# Mutating a nanobody against RaiA

Target, ribosome-associated translation inhibitor RaiA from Gemmatimonadota: MRTTISVRHCEVSEALRERAVAVTARLAQLSPHALGATVVYDMSPTAHTAEIRLHARGRRMLVGMGKGVDHRSALDRAEAKLRGQLVKAGHARQQARRSPAARRPSRTT

Starting nanobody binder, numbered sequentially along the chain: QVQLQESGGGLVQAGGSLRLSCAASGNTSGIGFMGWYRQAPGKEREFVAGITRSGSPDYADSVKGRFTISRDNAKNTVYLQMNSLKPEDTAVYYCAVFTFRYGRNTDVEQYWGQGTQVTVSS

Structure prediction before any mutation:
């Protein structure tokens, strides 16, 4: 998996770049075919921001954005949001696998 | 290109200890985050522990308090001390090294070792 870190309208430490990699590596474990990730550190008028984009084979890109008093907390909130999306997607797949026969339309052949 | 050499795996009784080592060689400039992942038969590879260049560790919940990660930047080597081992720790353990290239964006390349087997018998 490839990871790209972009920094917009701010400066971030080497430690924050390394933390972004640790976060995306954890999130990739919840996505069976993760191909790449992008982390964008930025500023809004009112907050430090971090956005995590995770792309997996056969899926649309998932995006989590967080805001905080610093970039570390913004990143942690972005992780939490994206983790929730990944868990929800996993539950939907499990429910579809458990019920496909029960929901299958009758066939006339 | 970065080459990784893992060592320290083996067979151990439950409650025992092992220490894994992973040395990086080749083009080692830009090495930042280093870590360990594991894969049990029939499971996906999972994060175990990682450590930043400055020495800040991170652990999966399942190993906190039992495993300790450390690194020697002069030797480009990462260590995983595994204590109080349980049968569920049985897996192939992979060293991972992440290189950082700074420019307009920061690009990160990841490199993997061949894996070392850890087997914990009850």
């Amino acid at each position: 998996m490839r990871t790209t870190i972009s920094v917009r309208h701010c400066e971030v430490s080497e430690a924050l770049r390394e933390r972004a990699v640790a976060v995306t590596a954890r999130l990739a474990q919840l996505s069976p075919h993760a191909l790449g990730a992008t982390v964008v550190y930025d500023m809004s008028p009112t907050a430090h921001t971090a956005e995590i984009r995770l792309h997996a084979r056969g899926r649309r890109m998932l995006v989590g954005m967080g805001k905080g008093v610093d970039h570390r907390s913004a990143l942690d909130r972005a992780e939490a949001k994206l983790r929730g999306q990944l868990v929800k997607a996993g539950h939907a797949r499990q429910q579809a696998r458990r019920s496909p026969a029960a929901r299958r339309p009758s066939r006339t052949t | 290109q970065v080459q990784l050499q893992e060592s320290g795996g083996g067979l151990v009784q439950a409650g025992g200890s092992l220490r894994l080592s992973c040395a990086a060689s080749g083009n080692t400039s830009g090495i930042g985050f280093m870590g360990w992942y594991r894969q049990a038969p029939g499971k996906e590879r999972e994060f175990v522990a990682g450590i930043t260049r400055s020495g800040s560790p991170d652990y999966a919940d399942s190993v906190k308090g039992r495993f300790t990660i450390s690194r020697d930047n002069a030797k480009n080597t990462v260590y995983l001390q595994m204590n109080s081992l349980k049968p569920e720790d049985t897996a192939v353990y992979y060293c991972a090294v992440f290189t950082f290239r700074y420019g307009r964006n920061t690009d990160v390349e990841q490199y993997w070792g061949q894996g070392t087997q850890v087997t914990v018998s009850s």

All structures and binding effects here are computed, not measured.

## Mutant 1

Q: Would replacing the starting design with the F33→Y mutant improve predicted binding?

A: Yes, an improvement, and it becomes the current lead. In CDR1, F33 rests against V21 and A22 on a target helix. Tyrosine keeps A22 and trades V21 for E18, a polar neighbor that may suit its hydroxyl. Elsewhere, binder F98 gains target A25, binder E44 leaves target P32, and binder Q110 loses its hydrogen bond to target M1.

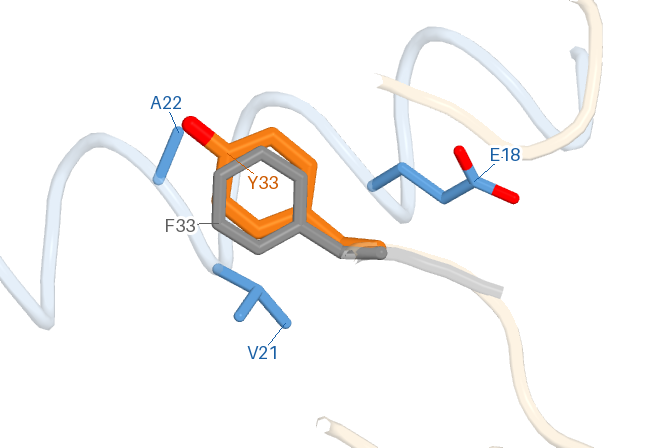
F33→Y beside target E18, V21 and A22, with the old side chain gray, the new one orange and target residues blue. In every panel, a dashed line is a polar contact in that particular model; only those that persist from model to model count as bonds in the text.

## Mutant 2

Q: Is V108→L a gain, a loss or neutral for predicted binding?

A: A large loss. In CDR3, V108 pairs its backbone with target strand residue T3 and nestles against T3 and V21. The leucine mutant cannot be placed reliably. Valine's compact, β-branched shape probably suits both the strand pairing and the available space.

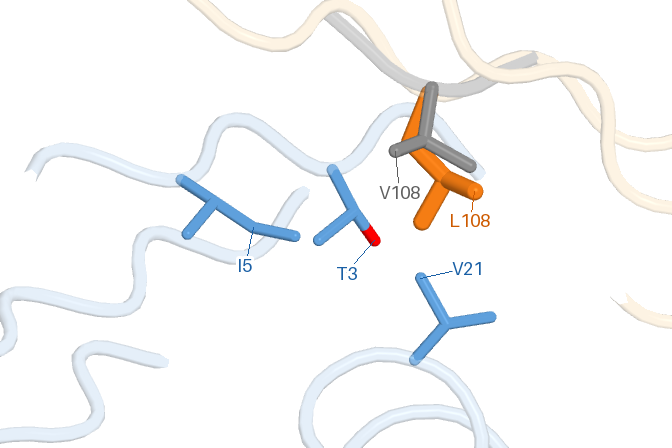
V108→L laid onto the earlier design's pose, with target T3, I5 and V21.

## Mutant 3

Q: Could you say whether E109→T is predicted to be favorable?

A: Neutral, so the current lead stays. CDR3 residue E109 forms a salt bridge with target R2, while threonine makes no lasting contact. That charge pair appears dispensable.

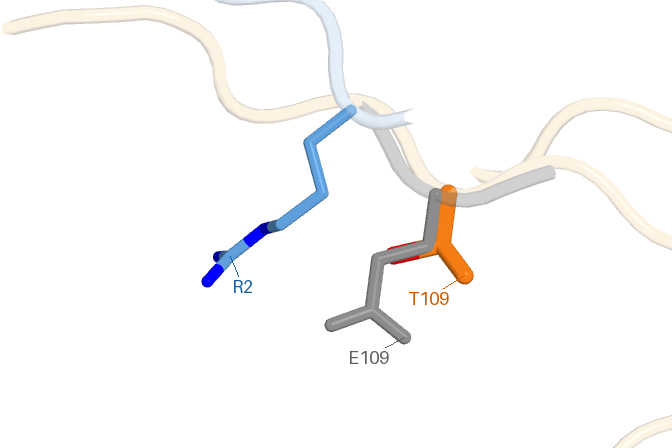
E109→T near target R2.

## Mutant 4

Q: Does R53→D make the nanobody bind better in the model?

A: No, it is predicted to bind far worse. In CDR2, R53 forms a salt bridge with target E14 and a backbone hydrogen bond to target E18. Aspartate keeps the hydrogen bond but puts a negative charge beside E14, probably turning attraction into repulsion.

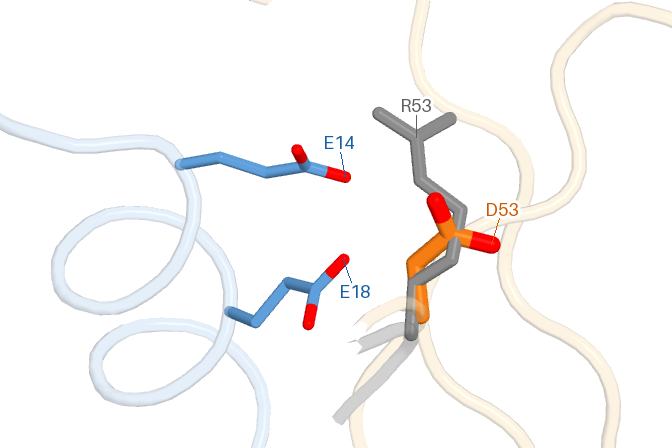
R53→D beside target E14 and E18.

## Mutant 5

Q: Would swapping the current lead for R53→N improve predicted binding?

A: No, a setback. Asparagine keeps the backbone bond to target E18 but loses the salt bridge to E14. Binder Y33 gains target V21 and binder Y102 hydrogen-bonds to E14, apparently without compensating. The milder penalty than with aspartate fits losing an attraction without adding repulsion.

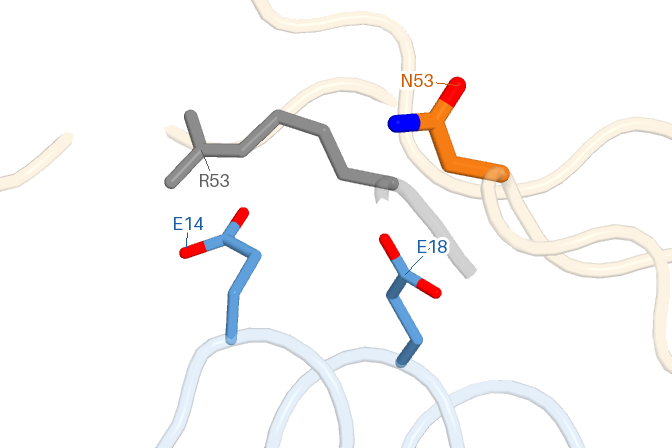
R53→N beside target E14 and E18.

## Mutant 6

Q: How would you label D58→Q for predicted binding: gain, loss or neutral?

A: A loss. CDR2 residue D58 forms a salt bridge with R26 on the target helix. Glutamine still touches R26 but is uncharged, suggesting that the charge matters here.

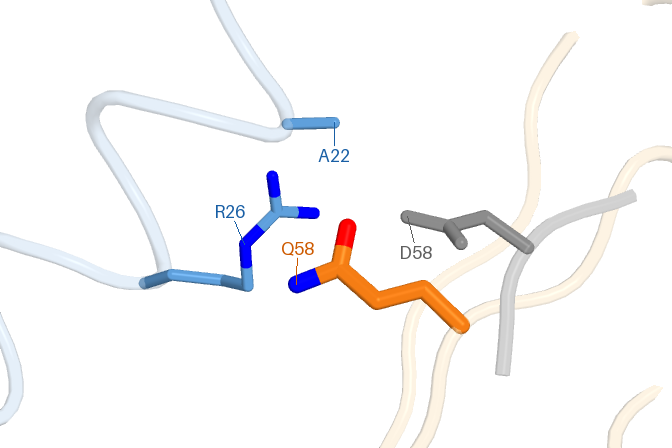
D58→Q beside target A22 and R26.

## Mutant 7

Q: Is T106→S expected to be a favorable change?

A: No, strongly unfavorable. In CDR3, T106 pairs its backbone with target I5, lies against I5 and R17, and hydrogen-bonds to R17. With serine, no dependable binding position emerges. The hydroxyl remains, so the missing methyl probably matters, both filling space and favoring an extended backbone.

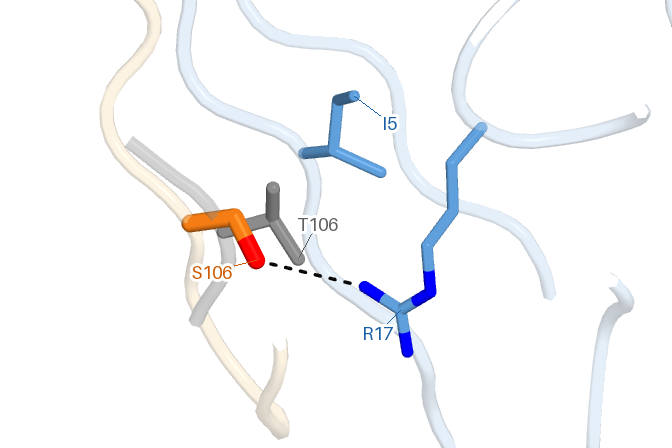
T106→S with target I5 and R17.

## Mutant 8

Q: Do Y33→A and F100→L together raise predicted binding?

A: No, it falls sharply. Binder Y33 covers target E18 and A22, while F100 in CDR3 covers target R17, E18 and V21. The double mutant has no trustworthy placement. Shrinking both side chains may leave too little against the helix, but their effects cannot be separated.

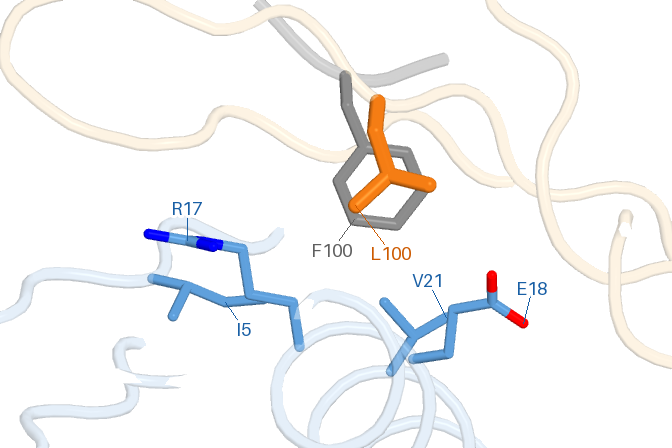
F100→L with target I5, R17, E18 and V21.

## Mutant 9

Q: Would R53→I improve on the current lead in predicted binding?

A: No, a setback. Isoleucine touches target E18 but loses both the backbone bond to it and the salt bridge to E14. Binder Y33 shifts from target E18 to V21, and binder E109 loses its salt bridge to target R2. Binder Y102 and N105 gain contacts with target E14 and S6, respectively. A hydrocarbon side chain seems a poor substitute for positive charge here.

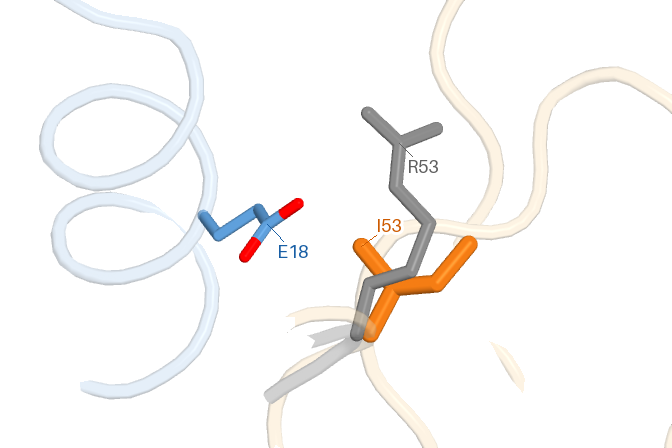
R53→I near target E18, with the old binder laid onto the new pose.

## Mutant 10

Q: Does the model make Y102→R a gain, a loss or neutral?

A: A loss. CDR3 residue Y102 lies across target E14 and R17. Arginine forms a salt bridge with E14 but brings its positive charge near R17. That repulsion and the missing ring may outweigh the bridge. Binder Y33 also moves from target E18 to V21, and binder N105 settles against target S6.

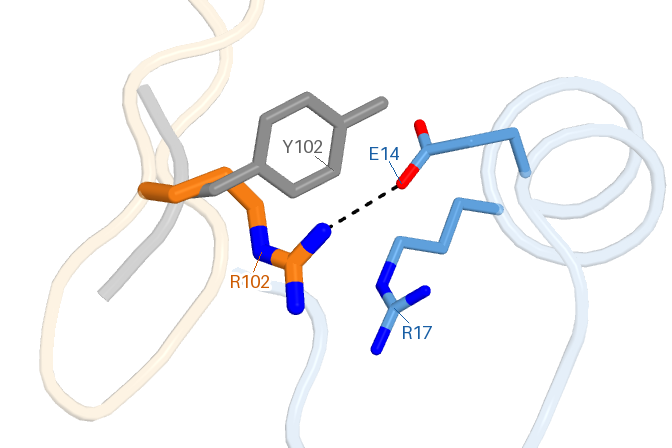
Y102→R beside target E14 and R17.

## Mutant 11

Q: Could you say whether D107→N favors binding in the model?

A: It is neither favorable nor harmful, and is not kept. Both residues at this CDR3 position hydrogen-bond to T4 on the target strand, so the charge seems unnecessary.

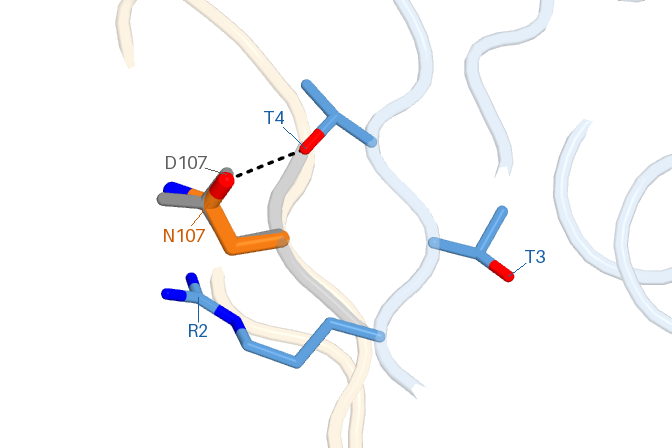
D107→N beside target R2, T3 and T4.

## Mutant 12

Q: Is G32→D predicted to make the nanobody bind better?

A: No, far worse. G32 in CDR1 only grazes target E18. Aspartate places negative charge near target E14 and E18, and binder R53 loses its backbone bond to E18. Binder Y37, N105 and Q110 gain contacts with target A25, S6 and M1, respectively, but repulsion probably dominates. Losing glycine's flexibility may contribute.

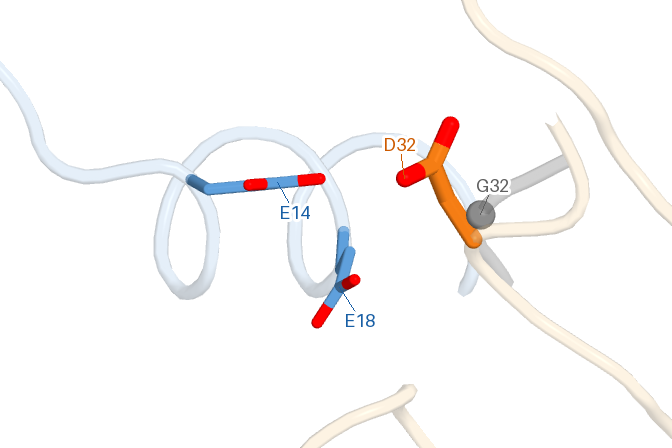
G32→D beside target E14 and E18.

## Mutant 13

Q: Would adopting Y102→W with D107→N improve predicted binding?

A: No, a setback. Tryptophan touches target E14 and R17 as tyrosine does, while N107 now only brushes target T3 and T4, without the hydrogen bond. Because D107→N alone is neutral, the larger ring is the likelier cause, perhaps acting together with it.

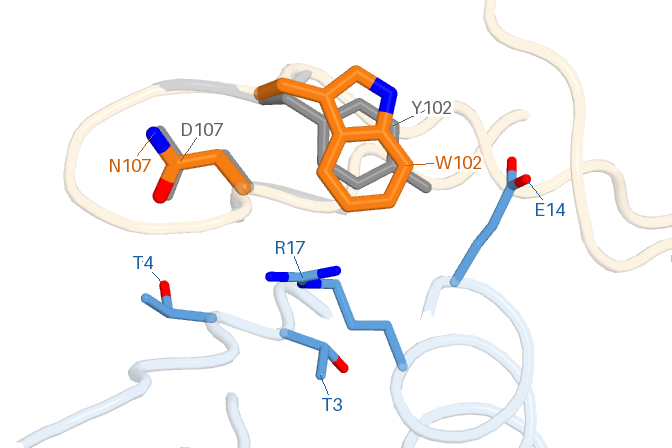
Y102→W and D107→N with target T3, T4, E14 and R17.

## Mutant 14

Q: Is R53→Y with E109→Y a predicted gain, a loss or neutral?

A: A large loss. Y53 keeps the backbone bond to target E18 but loses the salt bridge to E14. Y109 gives up the salt bridge to target R2 and hardly reaches it. Earlier mutants implicate position 53, but neither tyrosine is tested alone.

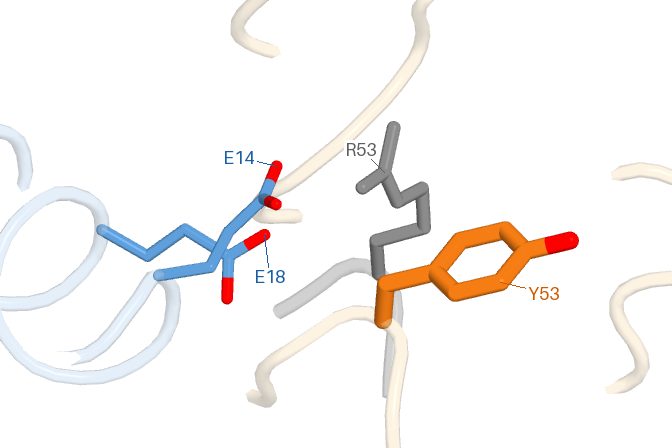
R53→Y beside target E14 and E18.

## Mutant 15

Q: Could you say whether F100→M is favorable for predicted binding?

A: Yes, favorable, and it becomes the current lead. Methionine touches the same target residues as phenylalanine: R17, E18 and V21. The contacts therefore do not explain the gain, though a flexible chain may fit the helix more closely than a rigid ring.

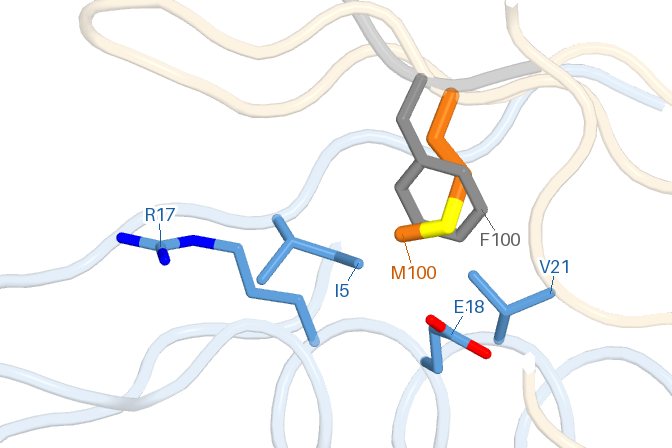
F100→M with target I5, R17, E18 and V21.

## Mutant 16

Q: Do S29→F and F98→Y together make the modelled binding better?

A: Yes, it goes up, and both mutations enter the current lead. Binder position 29 in CDR1 has no persistent target contact before or after. In CDR3, Y98 covers target V21 and A25 just as F98 does. Binder N105 settles against target S6, and binder Q110 regains its hydrogen bond to the backbone of target M1. These changes may help, but neither mutation can be credited alone.

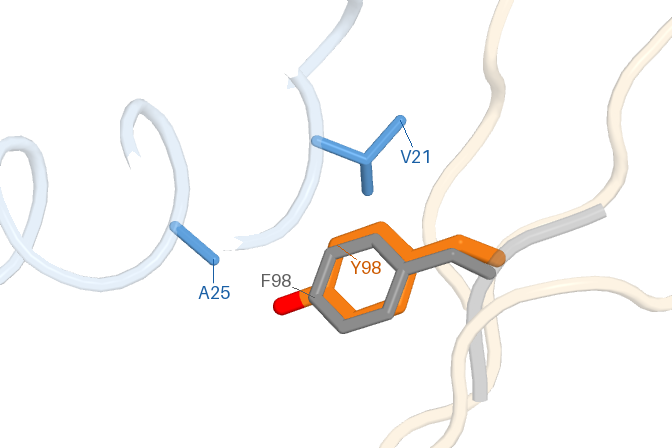
F98→Y beside target V21 and A25.

## Mutant 17

Q: Would swapping the current lead for G30→N with S56→E improve predicted binding?

A: No, it is a lateral change and is not kept. Binder position 30 in CDR1 stays unengaged. In CDR2, S56 has no stable target contact, whereas glutamate forms a salt bridge with target R72. Binder M100 also loses touch with target E18, which may offset any benefit.

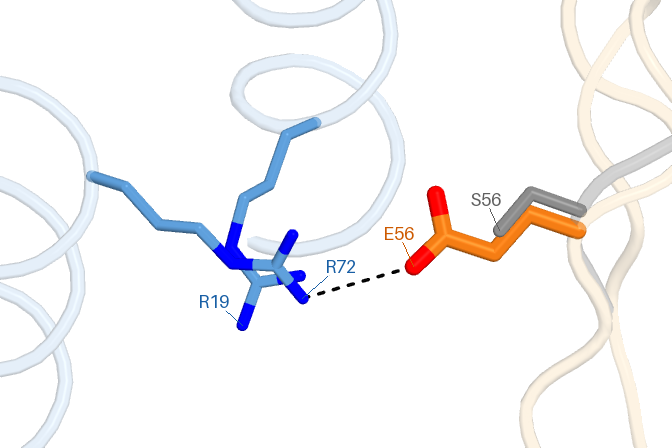
S56→E with target R19 and R72.

## Mutant 18

Q: Is S56→E alone a gain, a loss or neutral for predicted binding?

A: Neutral, so the current lead stays. Here neither serine nor glutamate holds a target contact, which casts doubt on the salt bridge to target R72 in the previous mutant.

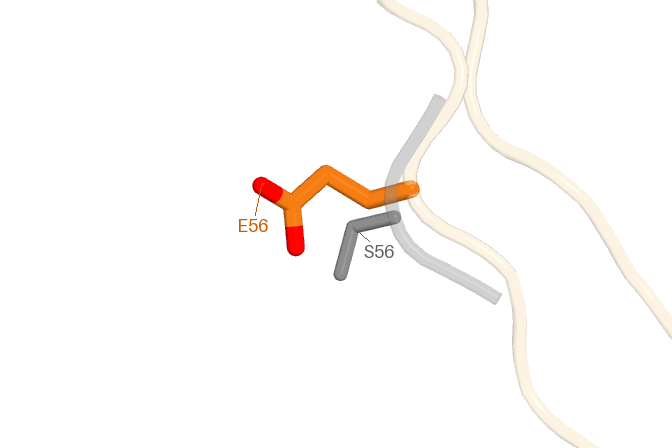
S56→E, with no target residue close enough to be drawn.

## What RaiA wants from a binder

The best design is mutant 16, carrying S29→F, F33→Y, F98→Y and F100→M. It is predicted to bind far better than the start, with a confidently modelled interface.

Final sequence: QVQLQESGGGLVQAGGSLRLSCAASGNTFGIGYMGWYRQAPGKEREFVAGITRSGSPDYADSVKGRFTISRDNAKNTVYLQMNSLKPEDTAVYYCAVYTMRYGRNTDVEQYWGQGTQVTVSS

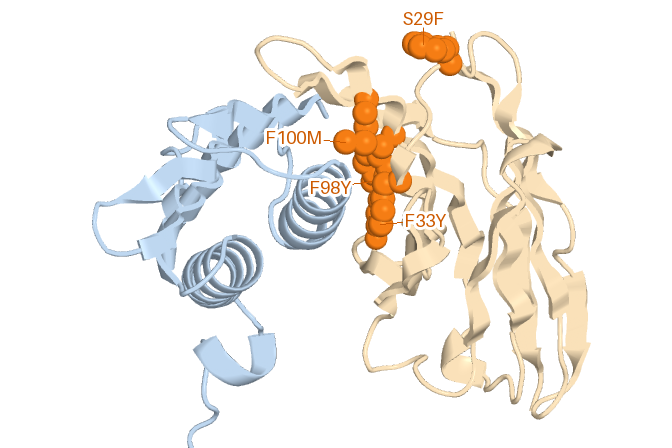
The final complex, with the target pale blue, the binder pale orange and side chains that differ from the start as orange spheres.

The predictions favor a binder that grips both the target's N-terminal strand and the neighboring helix. Binder T106 and V108 pair backbones with target I5 and T3, flanked by hydrogen bonds from binder N105 to target S6 and from binder Q110 to target M1. Positions 106 and 108 appear to need compact, β-branched side chains, since even serine at 106 or leucine at 108 is very costly.

Along the helix, the predictions favor substantial uncharged side chains over target E14, R17, E18, V21, A22 and A25. These are tyrosine at binder positions 33 and 102, methionine at 100 and an aromatic ring at 98. Shrinking 33 and 100 together is best avoided, as are arginine and probably tryptophan at 102.

The favored charges are binder D58 opposite target R26 and binder R53 near target E14 and E18. Every mutant replacing R53 fares worse, although its salt bridge is not evident in the final model. Negative charge at binder position 32 or 53 is strongly disfavored. Binder positions 56, 107 and 109 appear more tolerant, so a salt bridge in a model is not by itself a reason to expect tighter binding.